The target is the OBG-type G domain of the GTPase Obg from Clostridioides difficile.

Target sequence: ADVGLLGFPNVGKSTFLSVVTKAKPKIANYHFTTLTPNLGVVQTKFGDSFVLADIPGIIEGASEGIGLGHEFLRHVERTKVLIHIVDISGLEGRDPIEDFDKINDELKLYNEKLSKRPQVVVANKFDILEDESKFEKFKSELEGRGYTVFKMSAATRQGIDEVIAYVSKMLK

Starting minibinder: DPYRALYRWYNEQEDLVAQEYMQLVEEQGPTEEGEQAMYAQFLAIVEKAKALLKEIKEAEEAAQ

Predicted starting complex, target first:
Amino acid sequence: ADVGLLGFPNVGKSTFLSVVTKAKPKIANYHFTTLTPNLGVVQTKFGDSFVLADIPGIIEGASEGIGLGHEFLRHVERTKVLIHIVDISGLEGRDPIEDFDKINDELKLYNEKLSKRPQVVVANKFDILEDESKFEKFKSELEGRGYTVFKMSAATRQGIDEVIAYVSKMLK
Amino acid sequence: DPYRALYRWYNEQEDLVAQEYMQLVEEQGPTEEGEQAMYAQFLAIVEKAKALLKEIKEAEEAAQ
């Protein structure tokens, strides 16, 4: 995978993947059948393409097979850029900054090298956000830490093209 | 809690639509008809979620 998705369950990773996917990648006969729902080929407006993977979903699937660890790690280590999706809506009462930090802590424990890859931060579910000041606070905090932050609604396709274009540039 | 119930419903609906579309893409590749159906379903879910949020807020205000 060229690009990895990070985020808690229910932040919209599957919705994002479904919206941006133009094909399923052909994978060698290791048969990542339990991993296939977590992968997609994204085609940019300029004809380039890259492979996008749901990193937590791939890790979870690999834990079911003892012999998959080394092959799985090699696949994950090819990831060059991370898209970290956070649910900005606040409907579940969680703090998006705390969620962001927890995911990065867990990633570091899993694979410190991967945890140091460049990350683009995406505040998703903007479509049902009632208080835009929550996004402004989130953006200000993370930009202060050096991250690039986008707002997005994967379900309504708001902000998708901007994220894809930015990530595509980072891969070059 | 009505907000958490709405959140759970919203995510379950979106996951179902995403799963159906990704399976279609795997079996047949993307089609314009399939993409439009997916987008229409997502938009319907969003519109219903917004309406339910309005109802929850109105019920809270009426109870004050």

All structures and outcomes are computer predictions, with nothing measured in the laboratory.

The first step makes A49F and L53M in the binder's second helix. Ala49 grazes target Ile128, while Leu53 rests on target Leu91 and Ile128. The prediction is essentially unchanged, so the starting design remains the running best. Phe49 now covers both hydrophobic residues, but Met53 only brushes target Leu91 and Glu130, so one gain may cancel one loss.

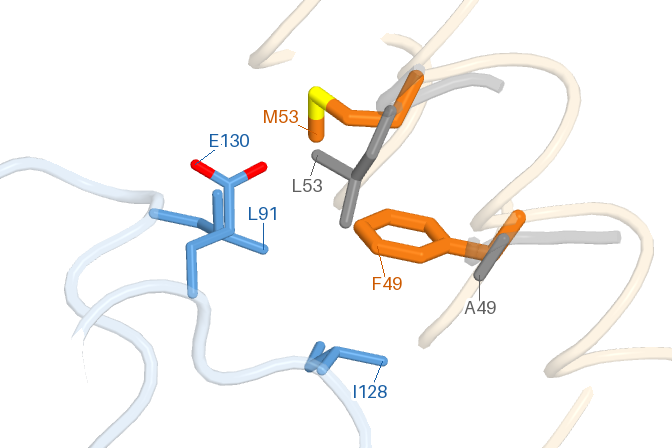
A49F and L53M beside target Leu91, Ile128 and Glu130, with old side chains gray, new ones orange and target residues blue. These views use one predicted model apiece and draw its polar contacts as dashes; the text goes by what most predictions agree on, which may be fewer bonds.

Step 2 combines Y39Q and V46H. Binder Tyr39 touches target Val19 and hydrogen-bonds to Arg157, and Val46 lies against target Asp127 and Thr156. The variant underperforms in silico and is dropped. Gln39 keeps only packing against Arg157, His46 makes glancing contacts, and binder Tyr10 loses target Asp127 and Ile128. The bulkier, polar histidine may fit poorly, though the two substitutions cannot be separated.

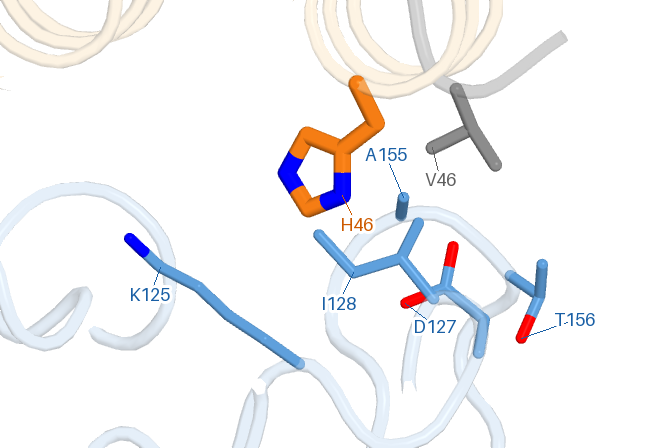
V46H among target Lys125, Asp127, Ile128, Ala155 and Thr156.

Step 3 makes M22L and Y39L. Met22, in the binder's first helix, contacts target Leu17, Ser18 and Thr21, while Tyr39 meets target Val19 and Arg157. This pair comes out ahead in the prediction and is carried forward. Leu22 keeps Leu17 and Ser18 and trades Thr21 for target Lys24, and Leu39 leans on Arg157. The tyrosine's hydrogen bond thus seems dispensable, but the contacts do not explain the gain.

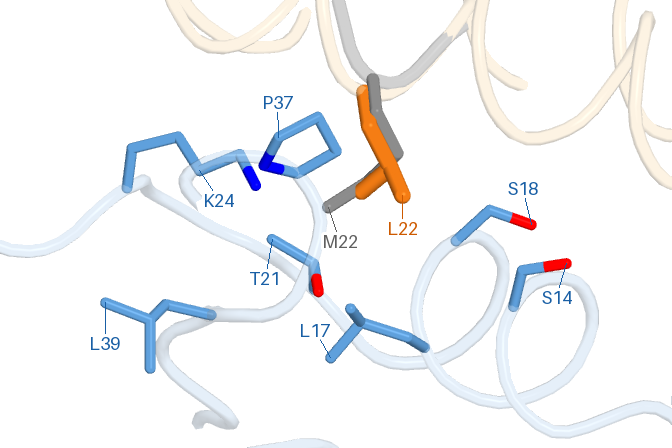
M22L near target Leu17, Ser18, Thr21 and Lys24.

In step 4, N11D and E35Q replace an asparagine that touches target Asn10 and hydrogen-bonds to Lys125, and a glutamate paired with target Lys22. The result is level with the running best, and neither is kept. Asp11 forms a salt bridge with Lys125 while Gln35 gives up the one with Lys22, plausibly an even exchange.

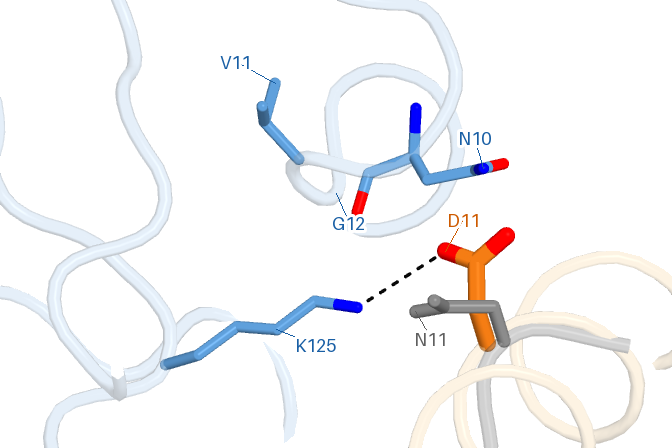
N11D beside target Asn10 and Lys125.

Step 5 introduces D15L and L53H. Asp15 hydrogen-bonds to target Ser14, and Leu53 now only skims target Leu91, Ile128 and Glu130. The pair is expected to hurt greatly and is discarded. His53 reaches Leu91, but Leu15 cannot hydrogen-bond to the serine, and binder Tyr7 loses its bonds to target Asn10 and Asp87. These lost polar contacts are a likely cause.

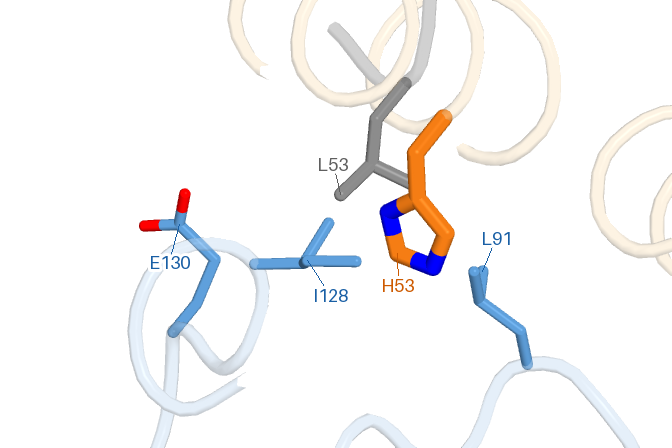
L53H beside target Leu91, Ile128 and Glu130.

Step 6 makes E14Y, E35Q, M38I and K57R. Glu14 hydrogen-bonds to target Thr15, Met38 lies on target Ser18 and Val19, and Glu35 and Lys57 form salt bridges with target Lys22 and Glu130, respectively. The variant comes out far behind and is dropped. The binder can no longer be placed reliably, so its new contacts are unknown. A bulky ring at position 14 or a β-branched side chain at 38 might disturb the fit.

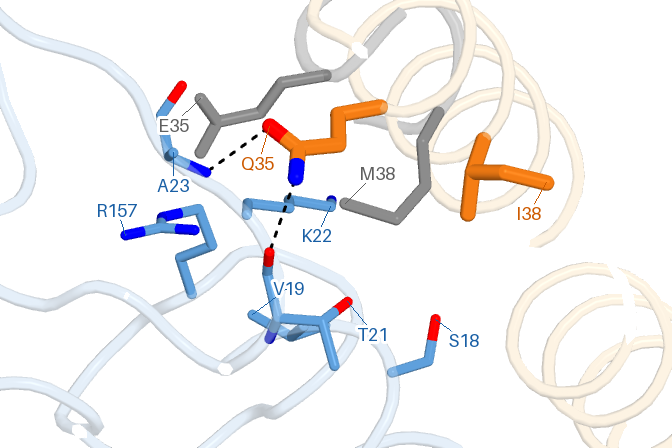
E35Q and M38I with target Ser18, Val19, Lys22 and Arg157.

Step 7 pairs Y7S with P30F. Tyr7 hydrogen-bonds to target Asp87 and the Asn10 backbone and rests against Leu91 and Glu92. Pro30, in the binder's connecting loop, grazes target Lys22. The design outperforms the running best in silico and replaces it. Ser7 hydrogen-bonds to Glu92, binder Tyr3 settles onto Leu91, and Phe30 lies against Lys22. The small serine may let the helix seat differently, and the ring may suit the lysine's hydrocarbon stem; either could account for the gain.

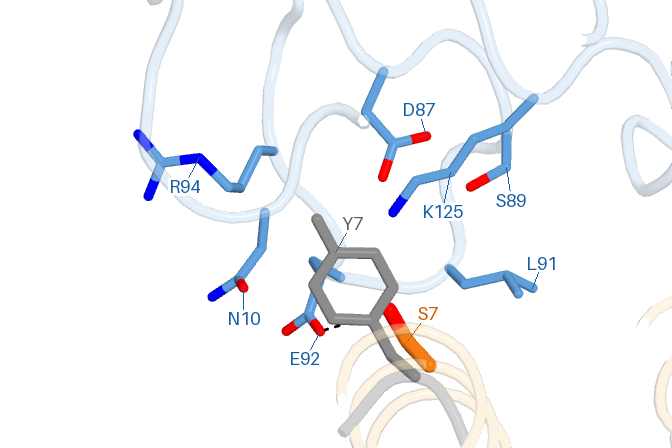
Y7S among target Asn10, Asp87, Leu91 and Glu92.

In step 8, L22Q and V25E alter a leucine on target Leu17 and Ser18 and a valine on target Lys24. Little changes in the prediction, and the running best stands. Gln22 shifts to target Pro37, and Glu25 stays against Lys24 without a salt bridge. Elsewhere, binder Arg8 pairs with target Glu92, perhaps offsetting contacts lost at target Ser14 and Ser18.

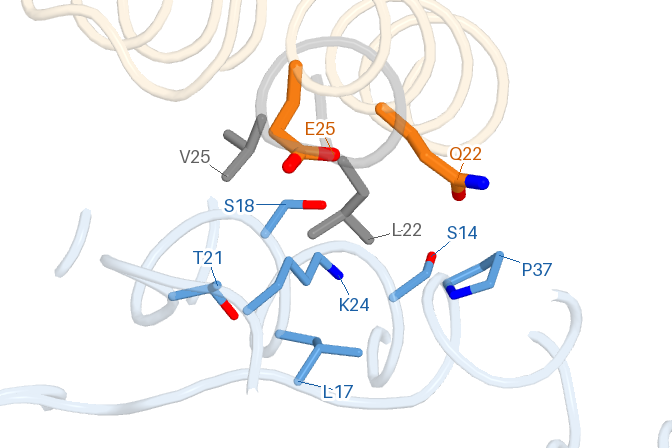
L22Q and V25E near target Leu17, Ser18, Lys24 and Pro37.

Step 9 makes E14Q and L53Y, where Glu14 hydrogen-bonds to target Thr15 and Leu53 touches target Glu130. The pair is expected to be neutral and is not kept. Gln14 preserves the hydrogen bond, which apparently needs no charge. Tyr53 adds target Leu91, but binder Lys57 loses its salt bridge to Glu130, possibly cancelling the benefit.

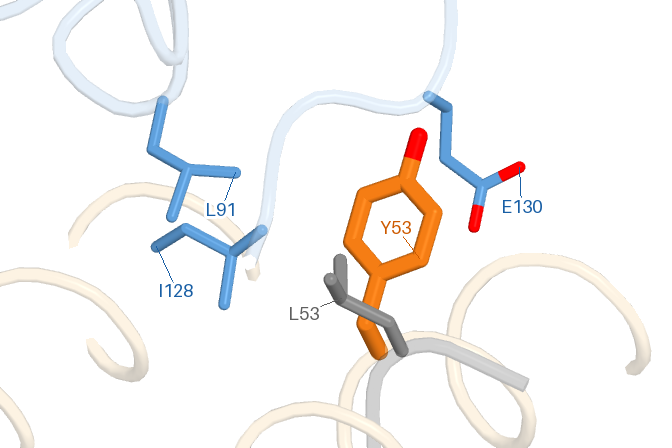
L53Y beside target Leu91, Ile128 and Glu130.

Step 10 brings Y3R, N11D, E14L and E26A to the first helix. Tyr3 rests on target Leu91 and Glu26 on target Lys24, while Asn11 and Glu14 hydrogen-bond to target Lys125 and Thr15, respectively. The variant comes out slightly ahead, and all four are carried forward. Arg3 keeps Leu91 and forms a salt bridge with target Glu130, and Asp11 forms another with Lys125. Leu14 meets target Ala155, and Ala26 meets target Thr36. The charge pairs may help, tempered by the lost Thr15 bond and by Asp11 lying close to the like-charged target Glu92.

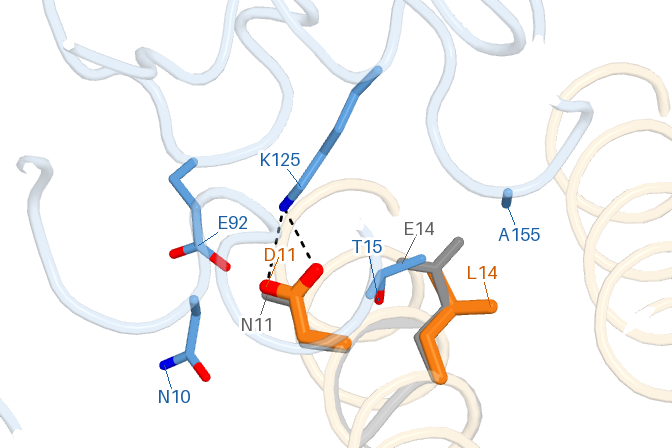
N11D and E14L with target Asn10, Thr15, Glu92, Lys125 and Ala155.

Step 11 combines Y10W, G29E, F30Y and K50N. Tyr10 hydrogen-bonds to target Asp127 and contacts Ile128, and binder Lys50 also touches Asp127. In the loop, Gly29 brushes target Lys24 and Phe30 covers target Lys22. The design underperforms severely in silico and is set aside. With no dependable binding pose, the cause is uncertain. Changing both of these Asp127 partners, or losing the flexible loop glycine, could be responsible.

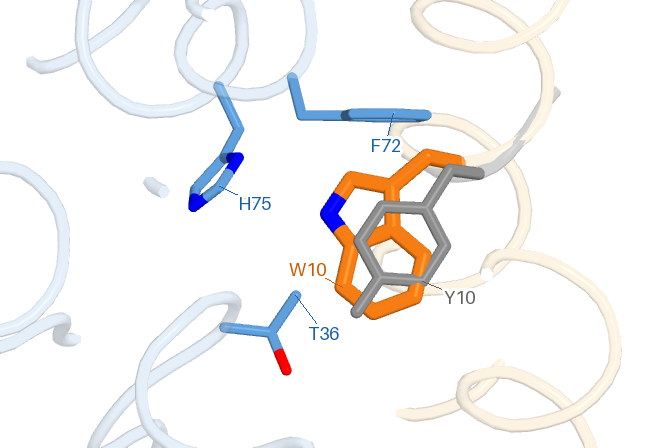
Y10W, with the earlier binder superimposed on the new pose, near target Thr36, Phe72 and His75.

Step 12 makes Q23F, E27S, E35Q and L39Q. Gln23 and Glu27 lightly touch target Pro37 and Lys24, respectively, Glu35 pairs with target Lys22, and Leu39 leans on target Arg157. The prediction is about even, leaving the running best in place. Phe23 and Ser27 contribute little contact, while Gln35 and Gln39 hydrogen-bond to the target backbone at Val19 and Ala155. Those bonds may compensate for the missing salt bridge.

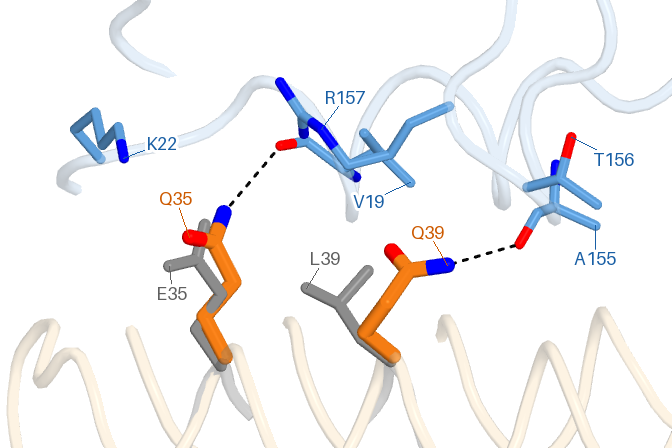
E35Q and L39Q near target Val19, Lys22, Ala155 and Arg157.

In step 13, Y21H and A49F change a tyrosine lying on target Ser18 and an alanine just within reach of target Ile128. They make no appreciable difference in silico and are not retained. His21 keeps Ser18, and Phe49 spans target Leu91 and Ile128. Binder Arg3 loses Leu91, however, suggesting that the phenyl ring largely takes over an existing contact.

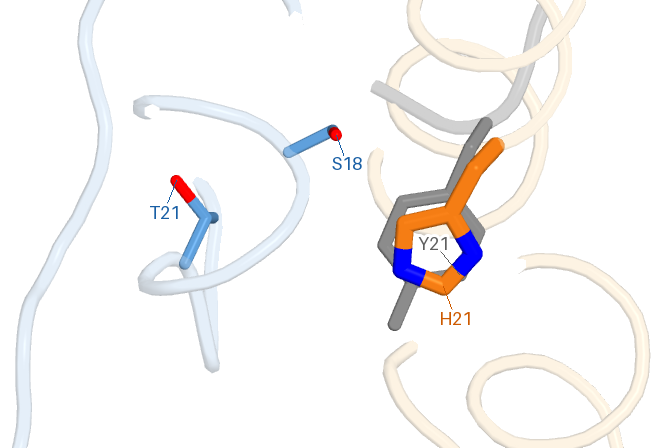
Y21H beside target Ser18 and Thr21.

Step 14 introduces S7Y, L22S, F30D and V46N. Ser7 contacts target Leu91 and Glu92; Leu22, target Leu17, Ser18 and Pro37; Phe30, target Lys22; and Val46, target Asp127 and Thr156. The set falls far behind in the prediction and is discarded. No trustworthy pose emerges. Making three nonpolar contact residues polar is a likelier cause than restoring Tyr7, which earlier designs accommodate.

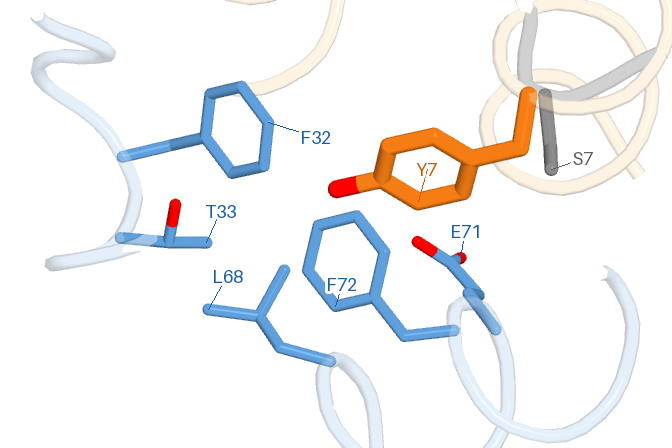
S7Y, with the earlier binder superimposed on the new pose, near target Phe32, Thr33, Leu68, Glu71 and Phe72.

Step 15 makes R3I, Y10R, A26Q and F42Y. Arg3 engages target Leu91 and Glu130, Tyr10 meets target Asp127 and Ile128, Ala26 touches target Thr36, and Phe42 sits among target Thr15, Val19 and Ala155. The variant roughly ties with the running best, which stays. Arg10 forms a salt bridge with Asp127, Gln26 hydrogen-bonds to Thr36, and Tyr42 keeps its packing and bonds to target Ser18. Against this, Ile3 lacks the Glu130 salt bridge and Arg10 approaches the positive target Lys125, so the effects may balance.

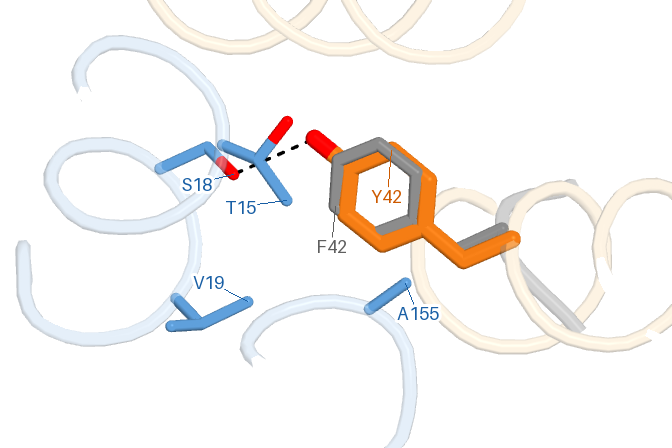
F42Y among target Thr15, Ser18, Val19 and Ala155.

Step 16 pairs L16K with A49F. Leu16 has no consistent target contact, and Ala49 grazes target Ile128. The combination is expected to hurt and is dropped. Lys16 finds no steady partner either. Phe49 again covers target Leu91 and Ile128, but binder Arg3 loses Leu91 and its salt bridge to target Glu130, and binder Arg4 loses its bridge to target Glu92. Since both other designs with A49F are neutral, Lys16 may contribute indirectly.

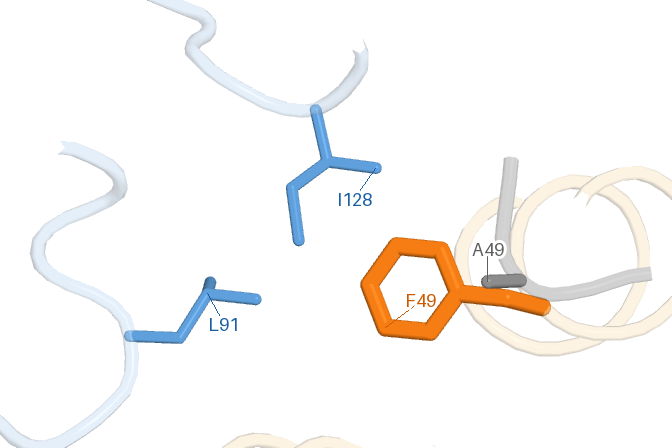
A49F beside target Leu91 and Ile128.

The best design overall is that of step 10, which carries Y3R, Y7S, N11D, E14L, M22L, E26A, P30F and Y39L. It comes out far ahead of the start, and its interface is predicted with confidence.

Final sequence: DPRRALSRWYDEQLDLVAQEYLQLVAEQGFTEEGEQAMLAQFLAIVEKAKALLKEIKEAEEAAQ

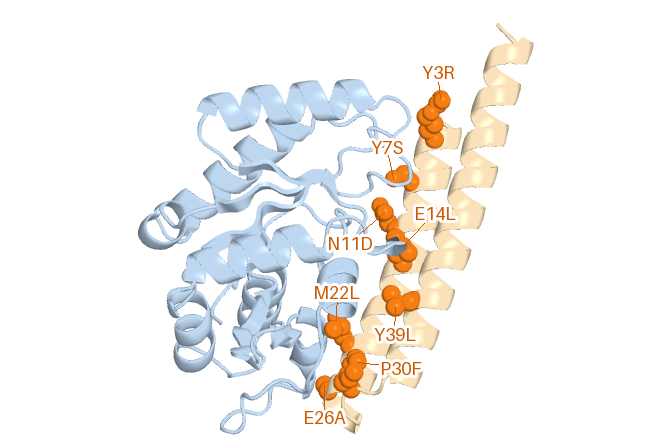
The final complex, with the target pale blue, the binder pale orange and side chains that differ from the start as orange spheres.

Against this target, the predictions favor a largely nonpolar face spread over both helices and their loop. Binder Leu22, Met38 and Phe42 cover the target helix from Thr15 to Val19, and binder Phe30 rests on target Lys22. Aliphatic side chains at binder positions 14, 39, 43 and 46 meet target Ala155 to Arg157.

They also favor matched polar contacts along the first helix: binder Arg3 and Arg4 with target Glu130 and Glu92, a small Ser7 with target Glu92, Asp11 or Asn11 with target Lys125, and Asp15 with target Ser14. Binder position 10 appears to want a hydrogen-bond donor for target Asp127, either tyrosine or arginine.

Because every step changes several residues, the cautions are inferences. The predictions disfavor making binder positions 22, 30 and 46 polar together, and designs with a polar residue at 46, leucine at 15 or tryptophan at 10 all fall behind, as does the one with tyrosine at 14 and isoleucine at 38. Extra aromatic bulk at 49 or 53 brings no predicted gain, perhaps because neighboring contacts are lost as new ones form.